# Substitutions in a minibinder directed at an MmcB family protein

A phenylalanine on a β-strand is the most distinctive residue of this site on the target, an MmcB family DNA repair protein from Alphaproteobacteria. Aliphatic residues accompany the ring, and the surrounding strands and loops carry both acidic and basic side chains. The binder is a helical protein of 89 residues. Every structure described here, and every gain, loss or lack of change in binding, is estimated by computation rather than measured.

Target sequence: MAVRPEITLRVTRGVTRLFTELDWSHVTEMPLRSGRRVDVMALDPAGEIIVVEVKSDMADYLADRKWHEYLDFCDRFFFAVAPDFPRDQLPDDPKCGLILADQYEAVIFREAETDKLNAARRKSLTLKLARTAARRLTALLEVPPGQPPA

Starting binder sequence: SIPLTLREIKAIAKLADVLVEKLFGGRLGESERREARHLLVNVLSSDSPEEIERNLRKLGARFPGISREQMAEVRRKARAVLEALRARQ

Computed backbone of the complex, before any changes:
Amino acid sequence: MAVRPEITLRVTRGVTRLFTELDWSHVTEMPLRSGRRVDVMALDPAGEIIVVEVKSDMADYLADRKWHEYLDFCDRFFFAVAPDFPRDQLPDDPKCGLILADQYEAVIFREAETDKLNAARRKSLTLKLARTAARRLTALLEVPPGQPPA
Amino acid sequence: SIPLTLREIKAIAKLADVLVEKLFGGRLGESERREARHLLVNVLSSDSPEEIERNLRKLGARFPGISREQMAEVRRKARAVLEALRARQ
């Protein structure tokens, strides 16, 4: 029986597999500010910033009542959930896309309307994404075999 | 709502893409195409004939250029999907 963190990991894996196929470069658990983070942030080939928030169940969704706040950090926003999530409870707003995923694959079920970031915000987030990805790559390459990262 | 497997979700999404092309032939801008697909996915994933009709009205209100014949085709496909989903029990 899957528990909440395991559902999140499975859905996230499906999302990242889809994004790899779409050539949307991405980082999971992307930090923003004041300890805030998003589950996946991606950059498509045209430079659009995409945010995905994974919801494992209704309690998880209801705890995050202010989904509109994510729109300040992306051009397109999606919730991602497992196929058995009660999807009719999610916003049916054009700015709120929906990805349905298991650990093997994902489908963009409802598209998300583009709500363009201003140029300064886009530049700042693109830089933060690049720096986050580069730091994680450097850390991964410098960890000795068999030793967990610090 | 009727639970869907991921395979069924993929089939509905693919059918929505086909219908967008069939109804509009690439005449929509990207924003309008995404909106049309969103509305068609809602039609195709409806749980009842009443919900199909409600979602078709939303589609028609947003895209009034869809002909009566085209709406009938979309309705037929949505009803076939609903029937197939109900029959798999």

Each mutant is made from, and compared with, the incumbent, meaning the best design so far.

## 1. Arginine 34 to alanine

Binder Arg34, on helix 2, lies against target Glu111 and the like-charged Arg76 and hydrogen-bonds to Thr114. With alanine in its place, the predicted effect is neutral. Ala34 only grazes Glu111, and the binder shifts, loosening the contacts of its Leu4 and Ile9. Relief from charge repulsion may offset the lost interactions. The starting design remains the incumbent.

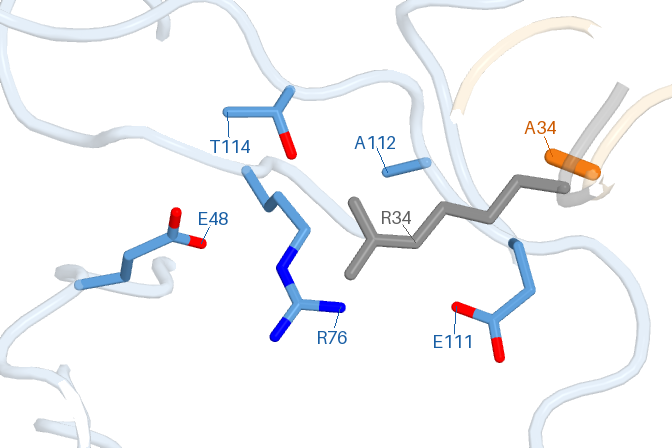
Arginine 34 to alanine, with the old side chain gray, the new one orange, and target residues including Arg76, Glu111 and Thr114 blue. Throughout, dashed lines are the polar contacts of just the one model drawn; a bond that most other predictions lack is treated as absent in the text.

## 2. Arginine 34 to glutamine

Glutamine, polar but uncharged, replaces the same arginine beside target Arg76, Glu111 and Thr114. This mutant is expected to be a weaker binder. Gln34 keeps only the Glu111 contact, and in the altered pose binder Ile12 leaves target Phe109. The contacts do not clearly explain why glutamine fares worse than alanine.

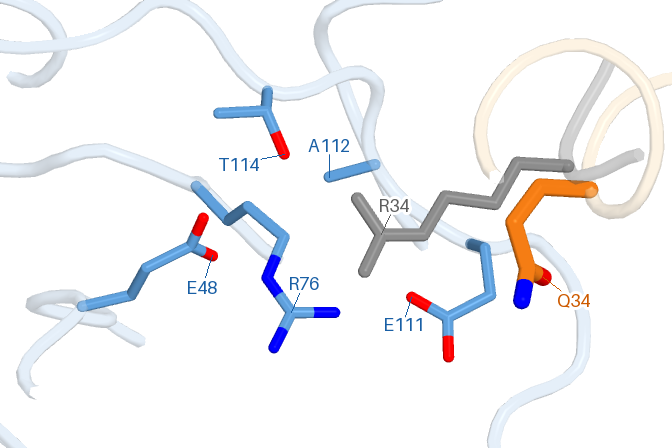
Arginine 34 to glutamine, near target Glu48, Arg76, Glu111 and Thr114.

## 3. Arginine 34 to tryptophan and arginine 37 to lysine

Binder Arg34, next to target Arg76 and Glu111, becomes tryptophan. Binder Arg37, which hydrogen-bonds to the backbone of target Ile108 and Phe109, becomes lysine. The predicted effect is strongly negative, and the complex cannot be modelled reliably. A bulky ring or the loss of the backbone bonds could be responsible, but this mutant does not separate them.

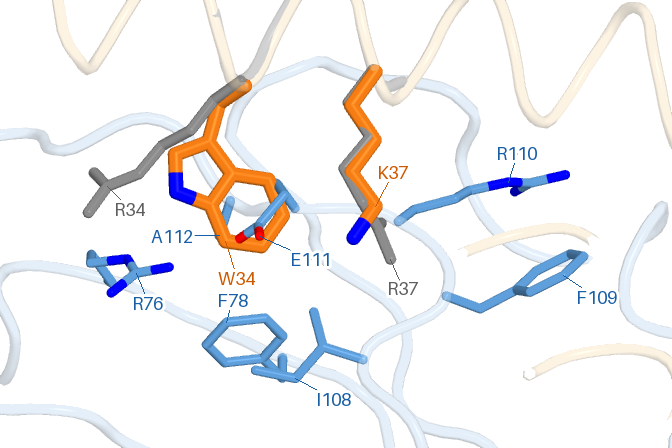
Arginine 34 to tryptophan and arginine 37 to lysine, laid onto the earlier design's pose beside target Arg76, Phe78, Ile108 and Phe109.

## 4. Arginine 34 to glutamate

Glutamate reverses the charge of binder Arg34 where it meets target Arg76 and Glu111. The substitution is predicted to diminish binding greatly, and no dependable pose emerges. Although an acid might pair with Arg76, the target also presents Glu48, Glu111 and Glu113 nearby, and their repulsion probably dominates.

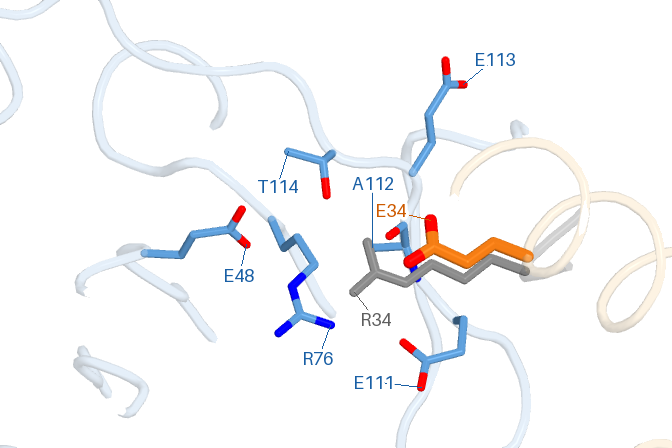
Arginine 34 to glutamate, among target Glu48, Arg76, Glu111 and Glu113.

## 5. Alanine 13 to arginine and arginine 37 to lysine

Binder Ala13, on helix 1, lightly brushes target Val107 and Ile108. It becomes arginine, while binder Arg37, bonded to the adjacent target backbone, becomes lysine. A much weaker binder is expected. Arg13 takes over the hydrogen bonds to target Ile108 and Phe109 and forms a salt bridge with Glu111, whereas Lys37 holds no lasting contact and binder Ile12 loses Phe109. Supplying those bonds from another helix seems not to compensate, although either substitution could contribute to the loss.

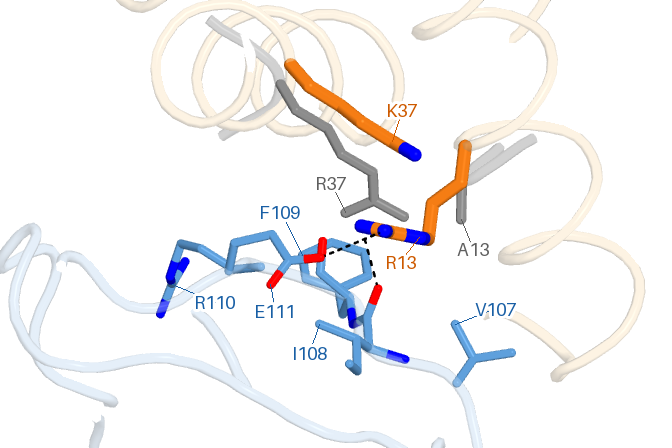
Alanine 13 to arginine and arginine 37 to lysine, along target Val107 through Glu111.

## 6. Arginine 34 to lysine

Lysine keeps the positive charge of binder Arg34 but offers a smaller end group to target Arg76, Glu111 and Thr114. This substitution is predicted to boost binding greatly, and the mutant becomes the incumbent. Lys34 lies along target Glu111, Ala112 and Glu113 and hydrogen-bonds to the Ala112 backbone, while binder Ser31 gains a hydrogen bond to Glu113. The lysine is still near Arg76 but no longer presses against it. A better fit to the acidic loop is a plausible explanation.

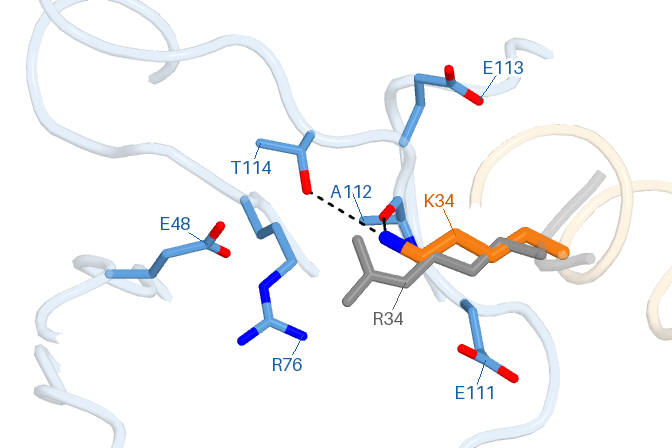
Arginine 34 to lysine, with target Arg76, Glu111, Ala112 and Glu113.

## 7. Lysine 34 to arginine and arginine 37 to glutamine

Binder Lys34, resting on the target loop around Ala112, returns to arginine. Binder Arg37, which now pairs with target Glu111 as well as bonding to the strand backbone, becomes glutamine. The predicted effect is negative. Arg34 forms a salt bridge with target Glu48, and Gln37 hydrogen-bonds to the backbone of target Phe109 and Glu111. The lost charge at position 37 may matter, but this pair alone cannot establish that.

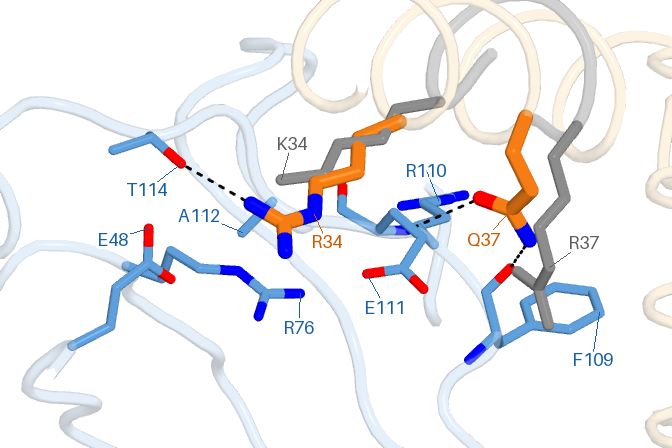
Lysine 34 to arginine and arginine 37 to glutamine, with target Glu48, Arg76, Phe109 and Glu111.

## 8. Serine 48 to threonine

Binder Ser48 sits in a loop without persistent target contact, and threonine adds a methyl group. Predicted binding is essentially unchanged, so the incumbent stays. Thr48 is equally detached from the target, which probably accounts for the result.

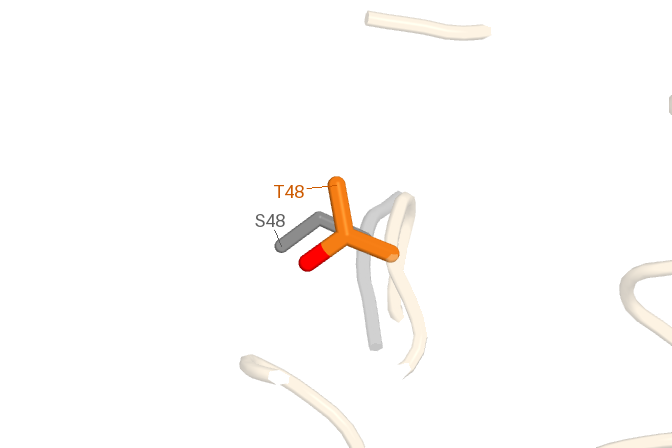
Serine 48 to threonine, with no target residue close enough to draw.

## 9. Leucine 4 to phenylalanine

Phenylalanine replaces Leu4, which lies in the binder's N-terminal loop and just reaches target Pro83. The predicted effect is neutral, and leucine is retained. The ring finds no stable partner on the target, so its extra hydrophobic surface apparently goes unused.

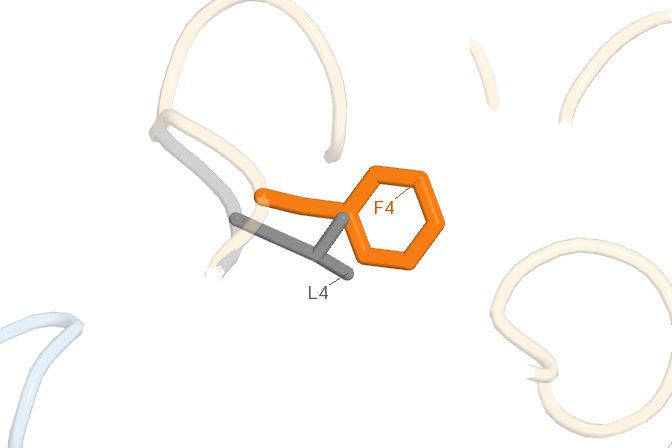
Leucine 4 to phenylalanine, with no target residue within drawing range.

## 10. Arginine 37 to glutamine

Here glutamine replaces binder Arg37, the partner of target Ile108, Phe109 and Glu111, with binder Lys34 left in place. The mutant is expected to be a much weaker binder. Gln37 bonds to the backbone of Phe109 and Glu111 but lacks the Ile108 bond and the salt bridge, suggesting that a neutral amide cannot stand in for the longer, charged arginine. The loss exceeds that of mutant 7, so arginine appears preferable to lysine at position 34 in this background.

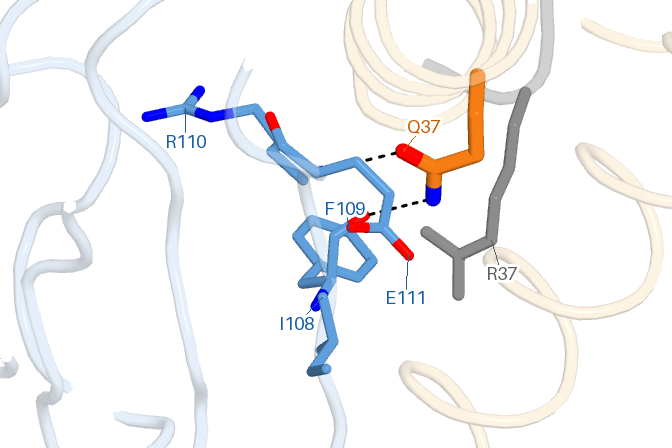
Arginine 37 to glutamine, beside target Ile108, Phe109, Arg110 and Glu111.

## 11. Valine 41 to isoleucine

Binder Val41, on helix 2, rests against target Phe109 and is enlarged to isoleucine. Binding is expected to stay about the same, and the substitution is not kept. Ile41 still meets the ring, while binder Arg37 loses its bond to the Phe109 backbone and binder Lys10 settles against target Glu105. These small changes may cancel.

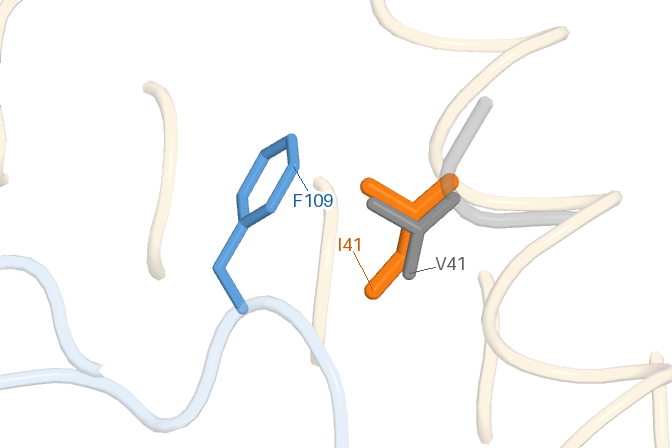
Valine 41 to isoleucine, next to target Phe109.

## 12. Arginine 37 to glycine

Glycine removes the side chain that links binder position 37 to the target backbone and Glu111. The predicted effect is large and negative. Gly37 has no sustained contact, the binder moves, and its Arg33 also loses a salt bridge to Glu111. As with glutamine, the missing arginine interactions are the likely cause, and glycine may additionally destabilize the helix.

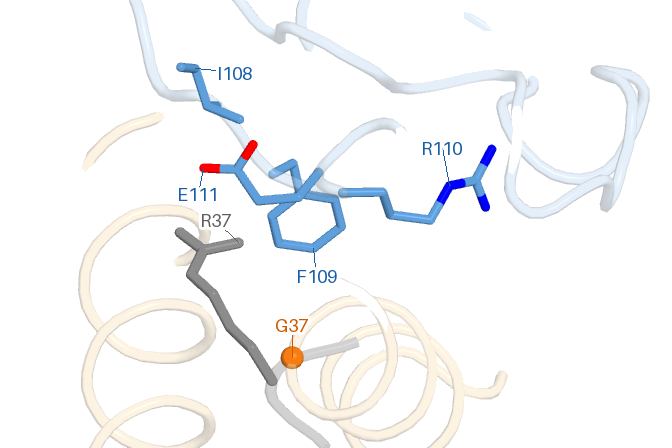
Arginine 37 to glycine, with target Ile108 through Glu111.

## 13. Lysine 10 to arginine

Binder Lys10, on helix 1, forms a salt bridge with target Glu105. Exchanging it for arginine is predicted to diminish binding. Arg10 preserves the bridge and touches target Val107, and binder Leu4, Ile9 and Ile12 regain earlier contacts. These additions do not explain the decline, and they show that a more extensive interface need not be predicted to bind better.

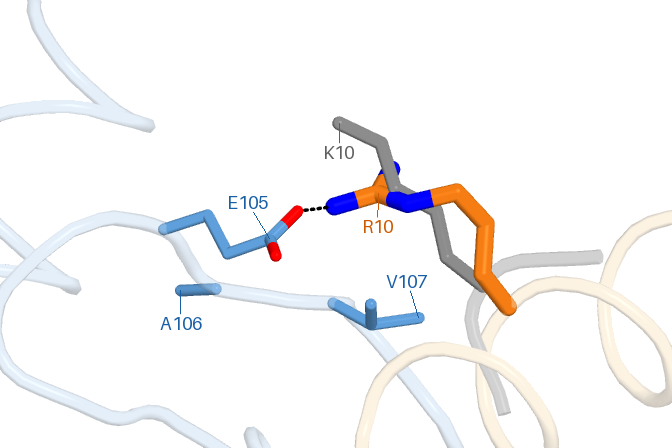
Lysine 10 to arginine, near target Glu105, Ala106 and Val107.

## 14. Asparagine 42 to tyrosine

Tyrosine replaces binder Asn42, a helix 2 residue that only skims target Phe109 in the incumbent. A far weaker binder is expected. Tyr42 lies against Phe109, a contact that gives no obvious reason for the loss. In the starting design, Asn42 hydrogen-bonds to target Asp92 and Arg110, so this position may suit a compact polar group better than a large ring.

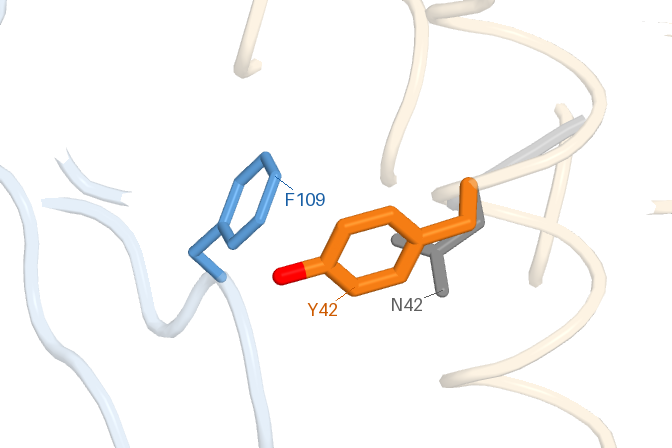
Asparagine 42 to tyrosine, beside target Phe109.

## 15. Leucine 4 to lysine

Binder Leu4, in marginal contact with target Pro83, becomes a positively charged lysine. No appreciable effect is predicted, and the incumbent stands. Like phenylalanine before it, Lys4 does not engage the target consistently, which suggests that this position is permissive in the current pose.

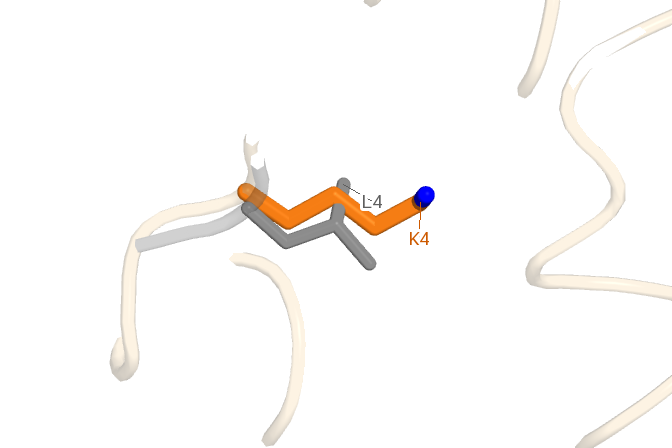
Leucine 4 to lysine, with no target residue near enough to appear.

## 16. Isoleucine 9 to alanine

Binder Ile9, on helix 1, contacts the hydrophobic patch formed by target Leu100, Val107 and Phe109. On shortening it to alanine, the predicted effect is positive, and this mutant becomes the incumbent.

Ala9 touches only Phe109, but binder Ser1 now hydrogen-bonds to target Arg87 and Asp88. Elsewhere, binder Asp17 is no longer close to the like-charged target Glu111, while binder Ser31 and Arg33 lose their links to the acidic loop. The smaller side chain may let the binder settle differently, with benefits that outweigh the lost packing.

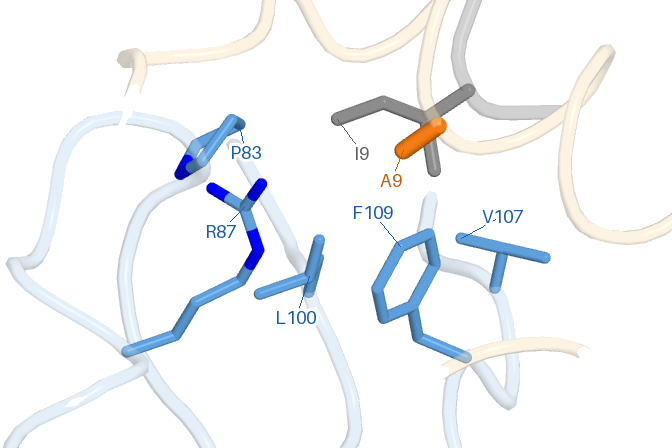
Isoleucine 9 to alanine, with target Pro83, Arg87, Leu100, Val107 and Phe109.

## 17. Lysine 34 to arginine and glutamate 35 to valine

Binder Lys34, which now contacts target Arg76, Glu111 and Thr114, becomes arginine. Its neighbor Glu35, close to the like-charged target Glu113, becomes valine. Together the substitutions are predicted to boost binding, and both are carried forward.

Arg34 keeps the lysine's contacts and adds a salt bridge to target Glu48. Val35 fits against target Pro94 and Glu113, and binder Ser31 bonds to the backbone of target Thr114. Exchanging repulsion for nonpolar contact probably helps, as may the new salt bridge, but neither substitution is tested alone in this background.

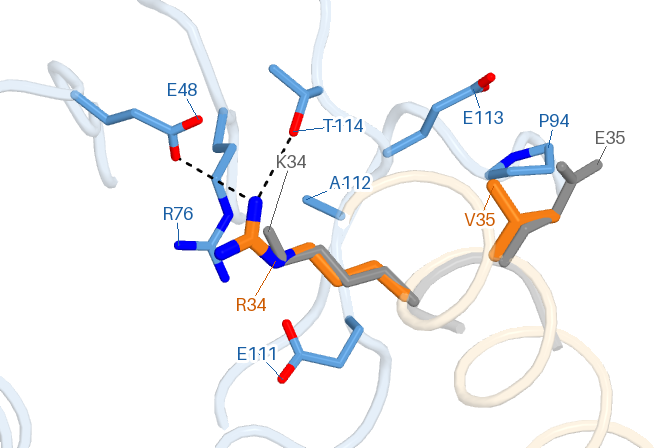
Lysine 34 to arginine and glutamate 35 to valine, with target Glu48, Arg76, Pro94 and Glu113.

## The resulting design

Mutant 17 is the best design overall. It has a confidently modelled interface and is expected to be a much stronger binder than the starting design. Because position 34 has returned to arginine, the only net substitutions are isoleucine 9 to alanine and glutamate 35 to valine.

Final binder sequence: SIPLTLREAKAIAKLADVLVEKLFGGRLGESERRVARHLLVNVLSSDSPEEIERNLRKLGARFPGISREQMAEVRRKARAVLEALRARQ

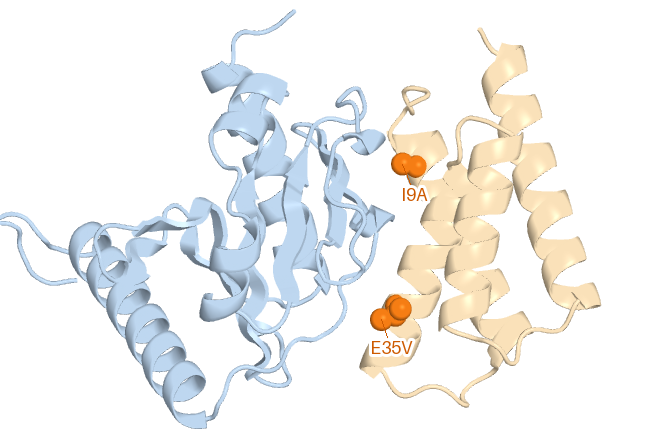
The whole final complex, with the target pale blue, the binder pale orange, and side chains that differ from the start as orange spheres.

## What the target wants from a binder

The predictions favor a binder that surrounds target Phe109 with small or aliphatic side chains and hydrogen-bonds to the adjoining backbone. Binder Leu4, Ala9, Ile12, Val41 and Ser45 meet the ring, with alanine preferred to isoleucine at position 9, while binder Leu6 covers target Pro83 and Leu100. Binder Arg37 supplies hydrogen bonds to the backbone, and every mutant lacking it is predicted to be weaker.

Toward the target's acidic residues, the predictions favor lysine over arginine at binder position 10, and either of the two at position 34, depending on the surrounding sequence. Valine at position 35 is favored in combination with Arg34, and a compact polar asparagine is preferred to tyrosine at position 42.

The choices to avoid are glutamate or glutamine at binder position 34, replacement of Arg37, tyrosine at position 42, and possibly an acid at position 35 facing target Glu113. The substitutions tried at binder positions 4, 41 and 48 are tolerated but bring no predicted gain.